# Designing a minibinder against an Adlercreutzia VapC toxin

The target is a VapC family toxin from a type II toxin-antitoxin system in an unclassified Adlercreutzia. The site combines a helical face with a strand and tail at the C-terminus, and the binder is an 85-residue miniprotein.

Target sequence: MKVLLDTNVLVDLWSDTDDFEYSYRAFDVATYLGFDVCMTALSAQTFVYLLPARKVVSRKETMRIFEKLLDYITVLDVTESDCRTACRNCSGDFEDDLNAWSAYRNGVDIIITRDKADFAKSPVAVMTPQTFVGLYQPTCLEYEMVPF

Starting binder: MKRRIYKAALKEEEDGGEKTATLHVLFRDDDDDNELVYLRIRQRNPMSRERARRIARAAVEAVARGEEVELDDEAGDVEIEVIRL

Predicted complex (target, then binder):
């Protein structure tokens, strides 16, 4: 099964926000089940931009993180045909459309995003991290946020 | 800037009476970068919150020093694998 993580879901893994928990659990559940966890090459560029722009990490640390992330995530290509398809089927957010149509051509089964509305015209099934965890978390796993 | 733990997510898996614990720890390092570390912990019993906090703090200090995590706990053998993400 191929699952694509929206860029912000990946950024959440390094972010001190309330979104950390379910983004982490979605990533960890997908990995545990042996799913092919993906991002597009377009999302890779956005990820590398967002970490230092949001002051999560320095630019140097961003490169280390991204290089390590490549050990766990497949980067999907983005082509001219994806651009043409996204343009023809524009929803008003070309970046999200391009990611969705690239995911479709690459055989992605599920897009995991915090903002389903941004993917309203997606050709691929879309769900939140919380919904994904609810559907796929094995009963043998228990998750808890430890307070500090 | 003191190292500060922001988030720690505990996962426990139970398989035939044996437990494996995993801890993902997000913290702010001395260079003002967020760091995420993954800890795989083999243990006999459910991970208590206090033990999870102790392991998380020890791991953050070990990563900062480039050392291996040491946690002396007579409650059982504890193997800790640290992966910096």

All structures here are models, so every effect on binding is a prediction, not a measurement. Each mutant is built on the best design so far, the incumbent, and compared with it. All changes are in the binder.

## K7W/N34W

Computed binding goes down sharply, and the mutant has no reliable pose. In the starting binder, K7 forms a salt bridge with target D16, while N34 hydrogen bonds to the backbone at target W14 and V56. Tryptophan lacks lysine's charge and may be too bulky at either position. The starting design stays.

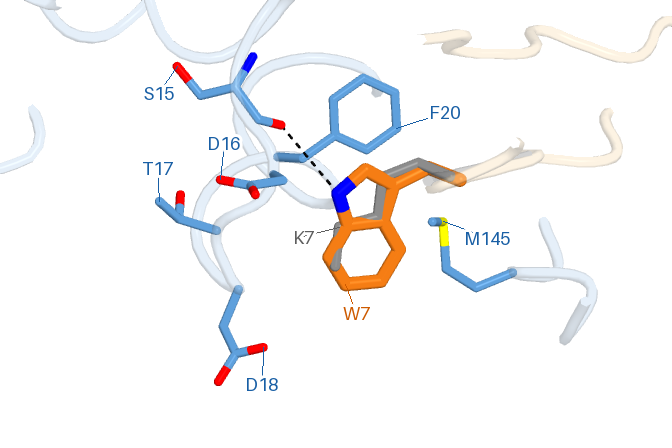
K7W near target D16, T17 and F20, with the old side chain gray, the new one orange and target residues blue. These views use one predicted model apiece and draw its polar contacts as dashes; the text counts only contacts that most of the models share.

## Y6L/A9L

This mutant is expected to be a stronger binder and becomes the incumbent. Position 6 rests against target D16 either way. Binder A9 touches target Y24 and M145, and leucine extends that to Y143 and E144. Better filling of a largely hydrophobic patch is the likely explanation, although Y6L may contribute.

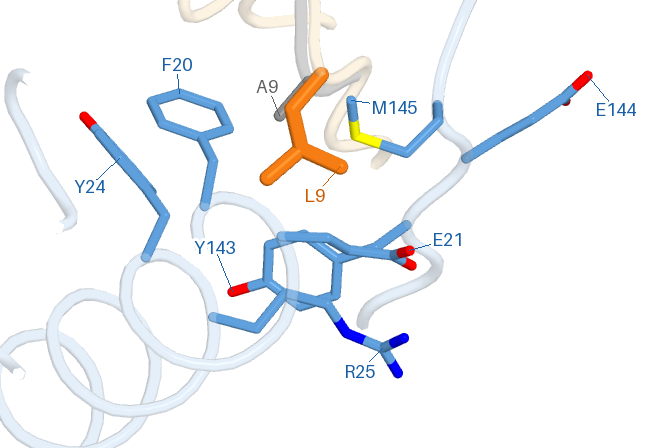
A9L among target Y24, Y143, E144 and M145.

## A8I/K11R

Predicted binding is improved, and both changes carry forward. Binder I8 keeps the backbone hydrogen bond to target V146 and now packs against that residue as well as F148. Binder R11, like the lysine, pairs with target D28 and lies against L141 and Y143. Isoleucine suits a strand and arginine offers a carboxylate more hydrogen-bond donors, so either could help.

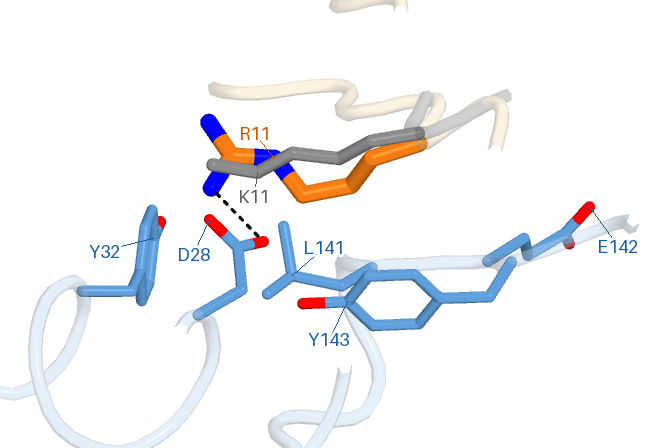
K11R beside target D28, L141 and Y143.

## R57Q/I83R

Predicted binding is essentially unchanged, so the incumbent stays. The binder gives up R57's packing on target F148 and I83's glancing contact with target Y72. Neither replacement finds a lasting partner, which suggests these contacts are peripheral.

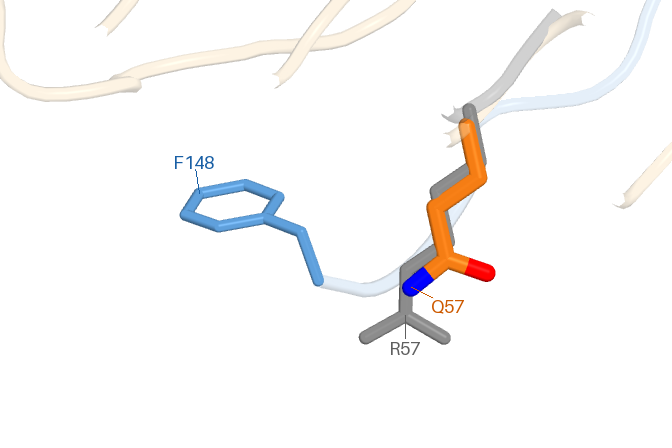
R57Q near target F148.

## L9R/R53N

The pair is computed to be highly unfavorable, yields no trustworthy pose and is dropped. Binder L9 sits among target Y24, R25, Y143 and M145, where arginine would plausibly crowd the patch and repel R25. Asparagine also cannot replace binder R53's salt bridge to target E144.

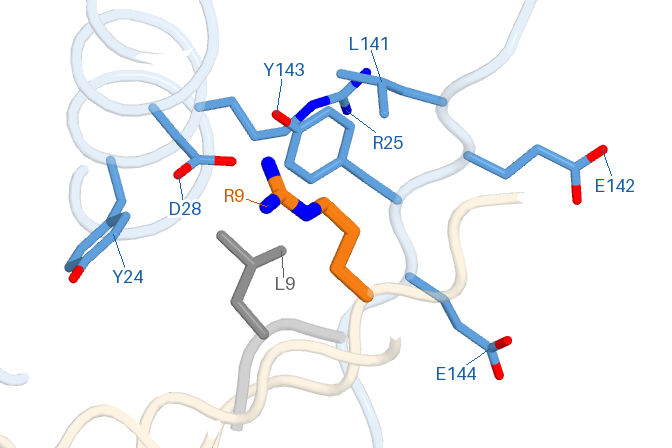
L9R laid onto the earlier design's pose, near target Y24, R25 and Y143.

## R11L/N34Y

These changes are expected to reduce affinity and are not kept. Binder L11 still touches target L141 and Y143 but cannot pair with D28. Binder Y34 retains its backbone bond to target V56 and loses the one to W14. Elsewhere, binder E13 lets go of target Y32. The lost polar contacts probably account for the decline.

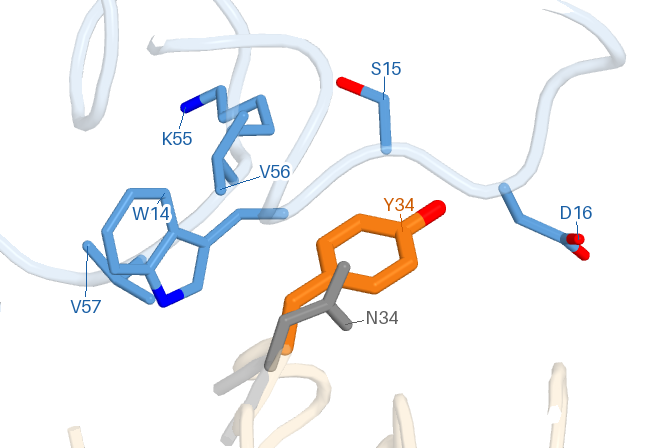
N34Y near target W14 and V56.

## I5Y/R28E

Computed binding goes down steeply and the pose shifts, leaving the incumbent in place. Binder I5 no longer has a counterpart against target F148, since tyrosine makes no stable contact. Binder R28 donates hydrogen bonds to the backbone of target K55 and V56, which glutamate cannot do. Either loss could unseat the binder.

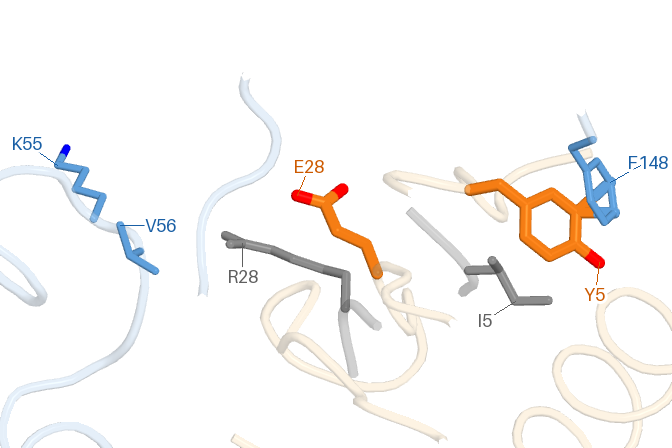
I5Y and R28E, with target F148, K55 and V56.

## Y38L/L39I/I83R

The mutant is expected to enhance affinity and takes over as incumbent. The contacts don't explain why: binder positions 38 and 39 have no persistent target contact before or after, and position 83 still only grazes target Y72. I83R made no evident difference alongside R57Q, so an effect of the other two changes on the binder's own sheet is one possibility.

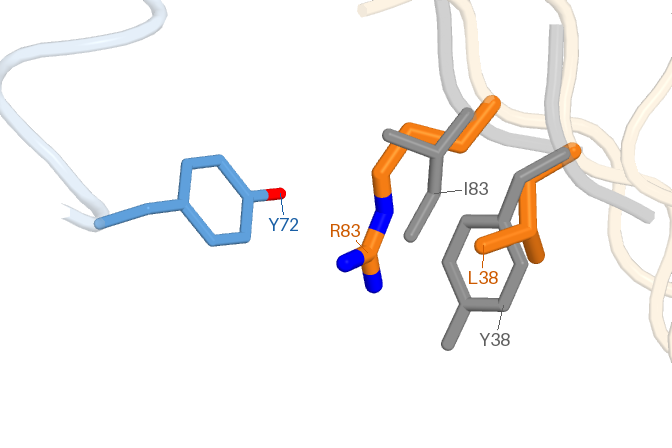
I83R and Y38L, with target Y72.

## E12K/R53T

Predicted binding holds about level, and neither change is adopted. Binder K12 keeps the backbone bond to target E142 and removes a negative charge near E142 and E144. Binder T53 gives up the salt bridge to target E144. The effects may cancel, or both may be small.

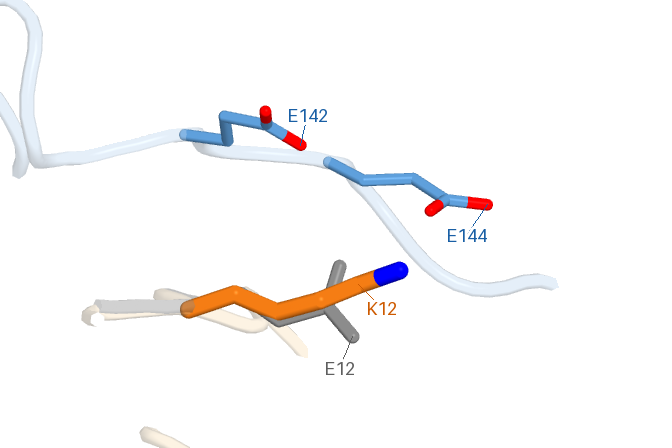
E12K near target E142 and E144.

## I5V/L9F

This pair is expected to give a much weaker binder and is discarded. Binder V5 still meets target F148, while F9 keeps leucine's partners and adds target E21 and E144. More contact need not mean better fit: the rigid ring may prop the interface apart, consistent with binder E13 losing its packing on target Y32. Valine's smaller surface could also be responsible.

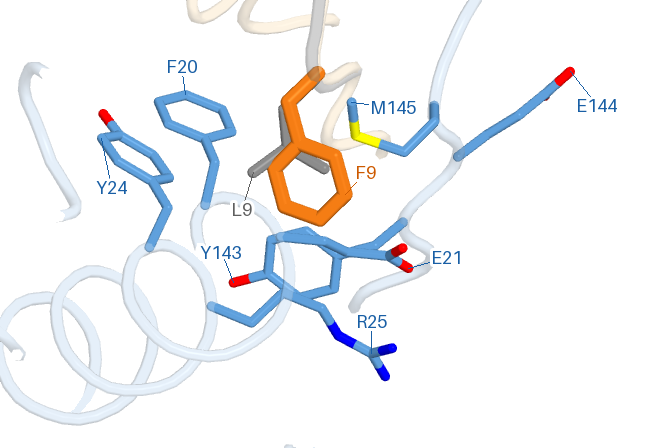
L9F among target E21, Y24, R25, Y143 and M145.

## R11H/E14V

Predicted binding is reduced, so the incumbent stands. Binder H11 trades the salt bridge with target D28 for a hydrogen bond and loses target L141, while position 14 only brushes target C140 in both designs. Histidine is shorter than arginine and mostly neutral, which probably makes it a poorer match.

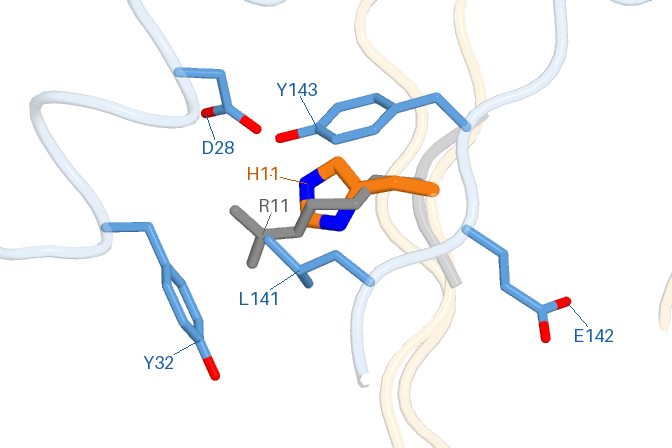
R11H beside target D28, L141 and Y143.

## E12V/H24A/F27M

Computed binding hardly moves, and the changes are left behind. Binder V12 preserves the backbone bond to target E142. Binder A24 still touches target Y24 without histidine's hydrogen bond, and binder position 27 stays off the interface. The salt bridge from binder R53 to target E144 disappears too, suggesting that neither lost interaction is essential.

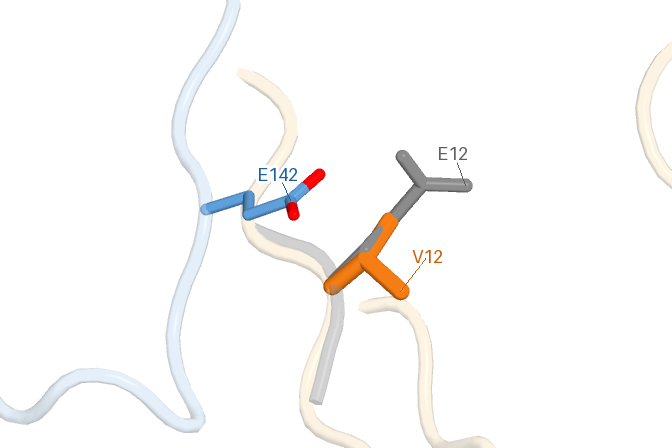
E12V beside target E142.

## E12D/L26F

Predicted binding is greatly reduced, with a shifted pose, and the mutant is set aside. Binder L26 nestles against target W14, S15, D16 and F20, whereas phenylalanine ends up on target Y24. Binder D12 loses the backbone bond to target E142. The ring may not fit leucine's space, and aspartate, a poorer strand former than glutamate, lysine or valine, may loosen the pairing.

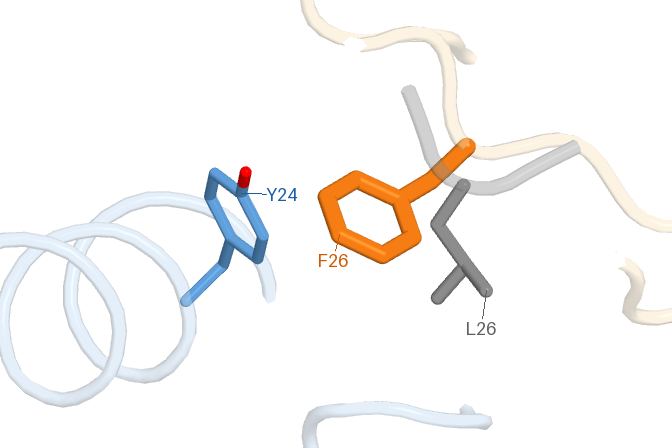
L26F with target Y24, showing the old binder laid onto the new pose.

## R11E/R57F

The combination is computed to be strongly unfavorable and is not carried forward. Binder E11 still lies against target L141 and Y143 but puts a negative charge beside D28, replacing attraction with repulsion. That is the likelier cause, as binder F57 packs against target F148, which arginine only skims in the incumbent.

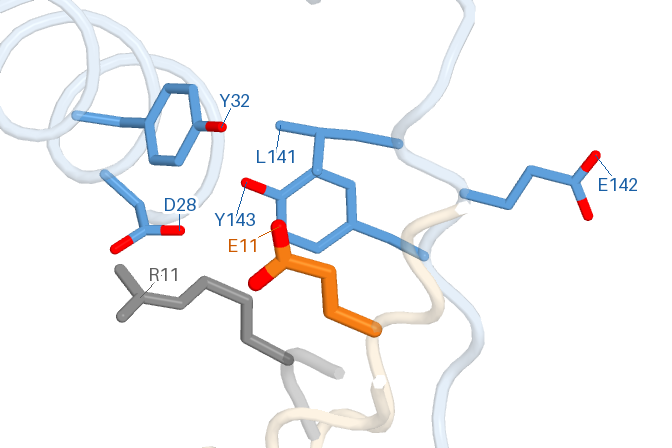
R11E beside target D28, L141 and Y143.

## H24F/R53D

No real change in affinity is expected, and the incumbent remains. Binder F24 swaps the hydrogen bond to target Y24 for packing on both Y24 and D28. Binder D53 has no lasting target contact. Once again, the salt bridge from this position to target E144 looks dispensable.

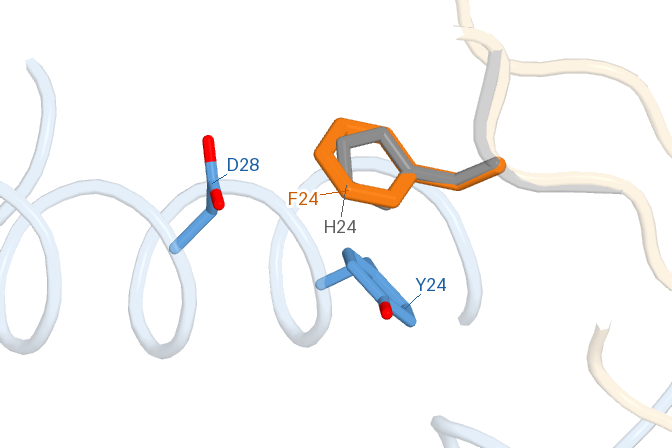
H24F against target Y24 and D28.

## I8Y/L9E

Computed binding goes down, so this mutant is passed over. Binder Y8 keeps isoleucine's contacts with target V146 and F148. Binder E9 gains a salt bridge to target R25, but loses Y24 and approaches the negative E21. The new ion pair probably cannot repay the cost of putting a carboxylate in a hydrophobic patch, though I8Y may share the blame.

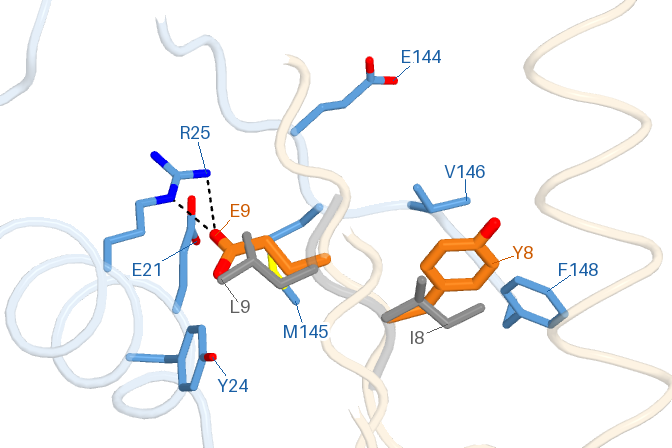
L9E and I8Y, with target E21, Y24, R25, V146 and F148.

## L26Y/R53Y

A far weaker binder is expected, and the incumbent is retained. Binder Y26 hydrogen bonds to the backbone of target L13 and keeps W14 and F20, but leaves S15 and D16. Binder Y53 loses the salt bridge to target E144. Since mutants with threonine or aspartate at 53 tolerate that loss, suspicion falls on another aromatic ring at 26.

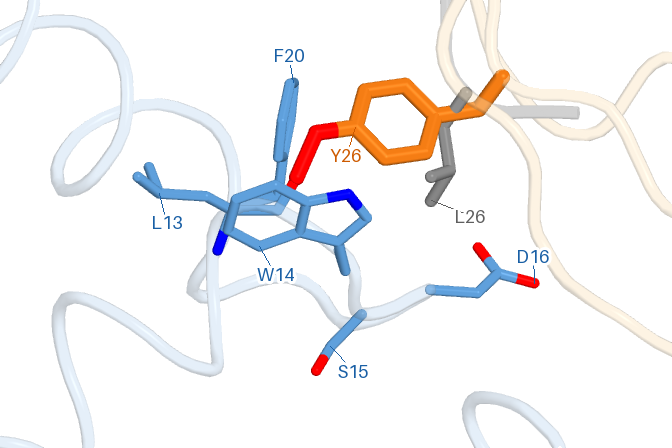
L26Y among target L13, W14, S15, D16 and F20.

## I5K/R49N

Predicted binding is reduced substantially, and neither change is kept. Binder K5 leaves target F148 and only grazes D16, while binder L6 moves from D16 to F148, suggesting that this end of the strand rearranges. Binder N49 touches target V146 but offers E144 a hydrogen bond in place of a salt bridge. Either change could be costly.

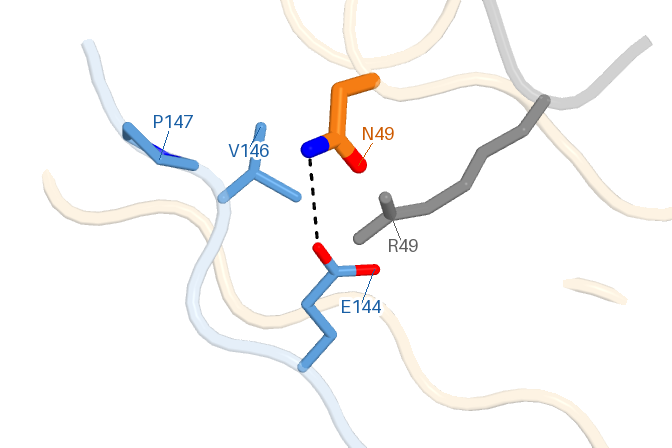
R49N near target E144 and V146, showing the old binder laid onto the new pose.

## The best design

The best design carries Y6L/A8I/A9L/K11R/Y38L/L39I/I83R. It has a confidently modeled interface and is expected to be a much stronger binder than the start.

Final binder: MKRRILKILLREEEDGGEKTATLHVLFRDDDDDNELVLIRIRQRNPMSRERARRIARAAVEAVARGEEVELDDEAGDVEIEVRRL

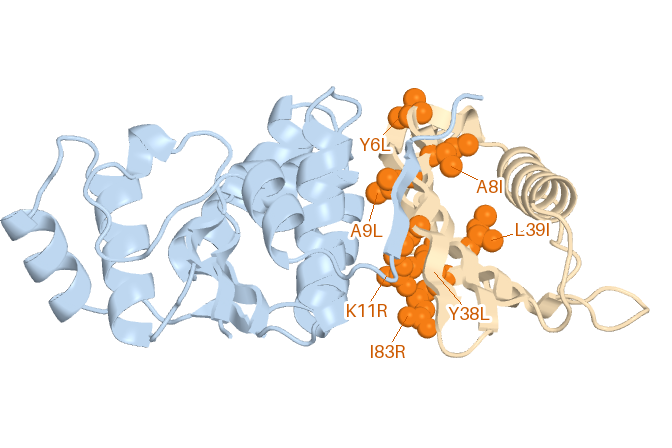
The final complex, with the target pale blue, the binder pale orange and side chains that differ from the start as orange spheres.

## What this target wants

The predictions favor a binder strand paired with the target's C-terminus, with binder positions 8, 10 and 12 making backbone bonds to target V146, E144 and E142. Along that strand, they favor isoleucine at 5 and 8 against the target's hydrophobic tail, leucine at 9 between target Y24, Y143 and M145, and positive side chains at 7 and 11 facing target D16 and D28.

On the helical face, they favor binder L26 against target W14 and F20, with binder R28 and N34 hydrogen bonding to the target backbone. Binder positions 24 and 53 look more forgiving, as does 12 with a strand-friendly residue.

Every mutant changes several residues, so these assignments are inferences. The predictions argue against aromatics at binder positions 9, 26 and 34, either charge at 9, replacing I5, and removing or reversing the positive charge at 11.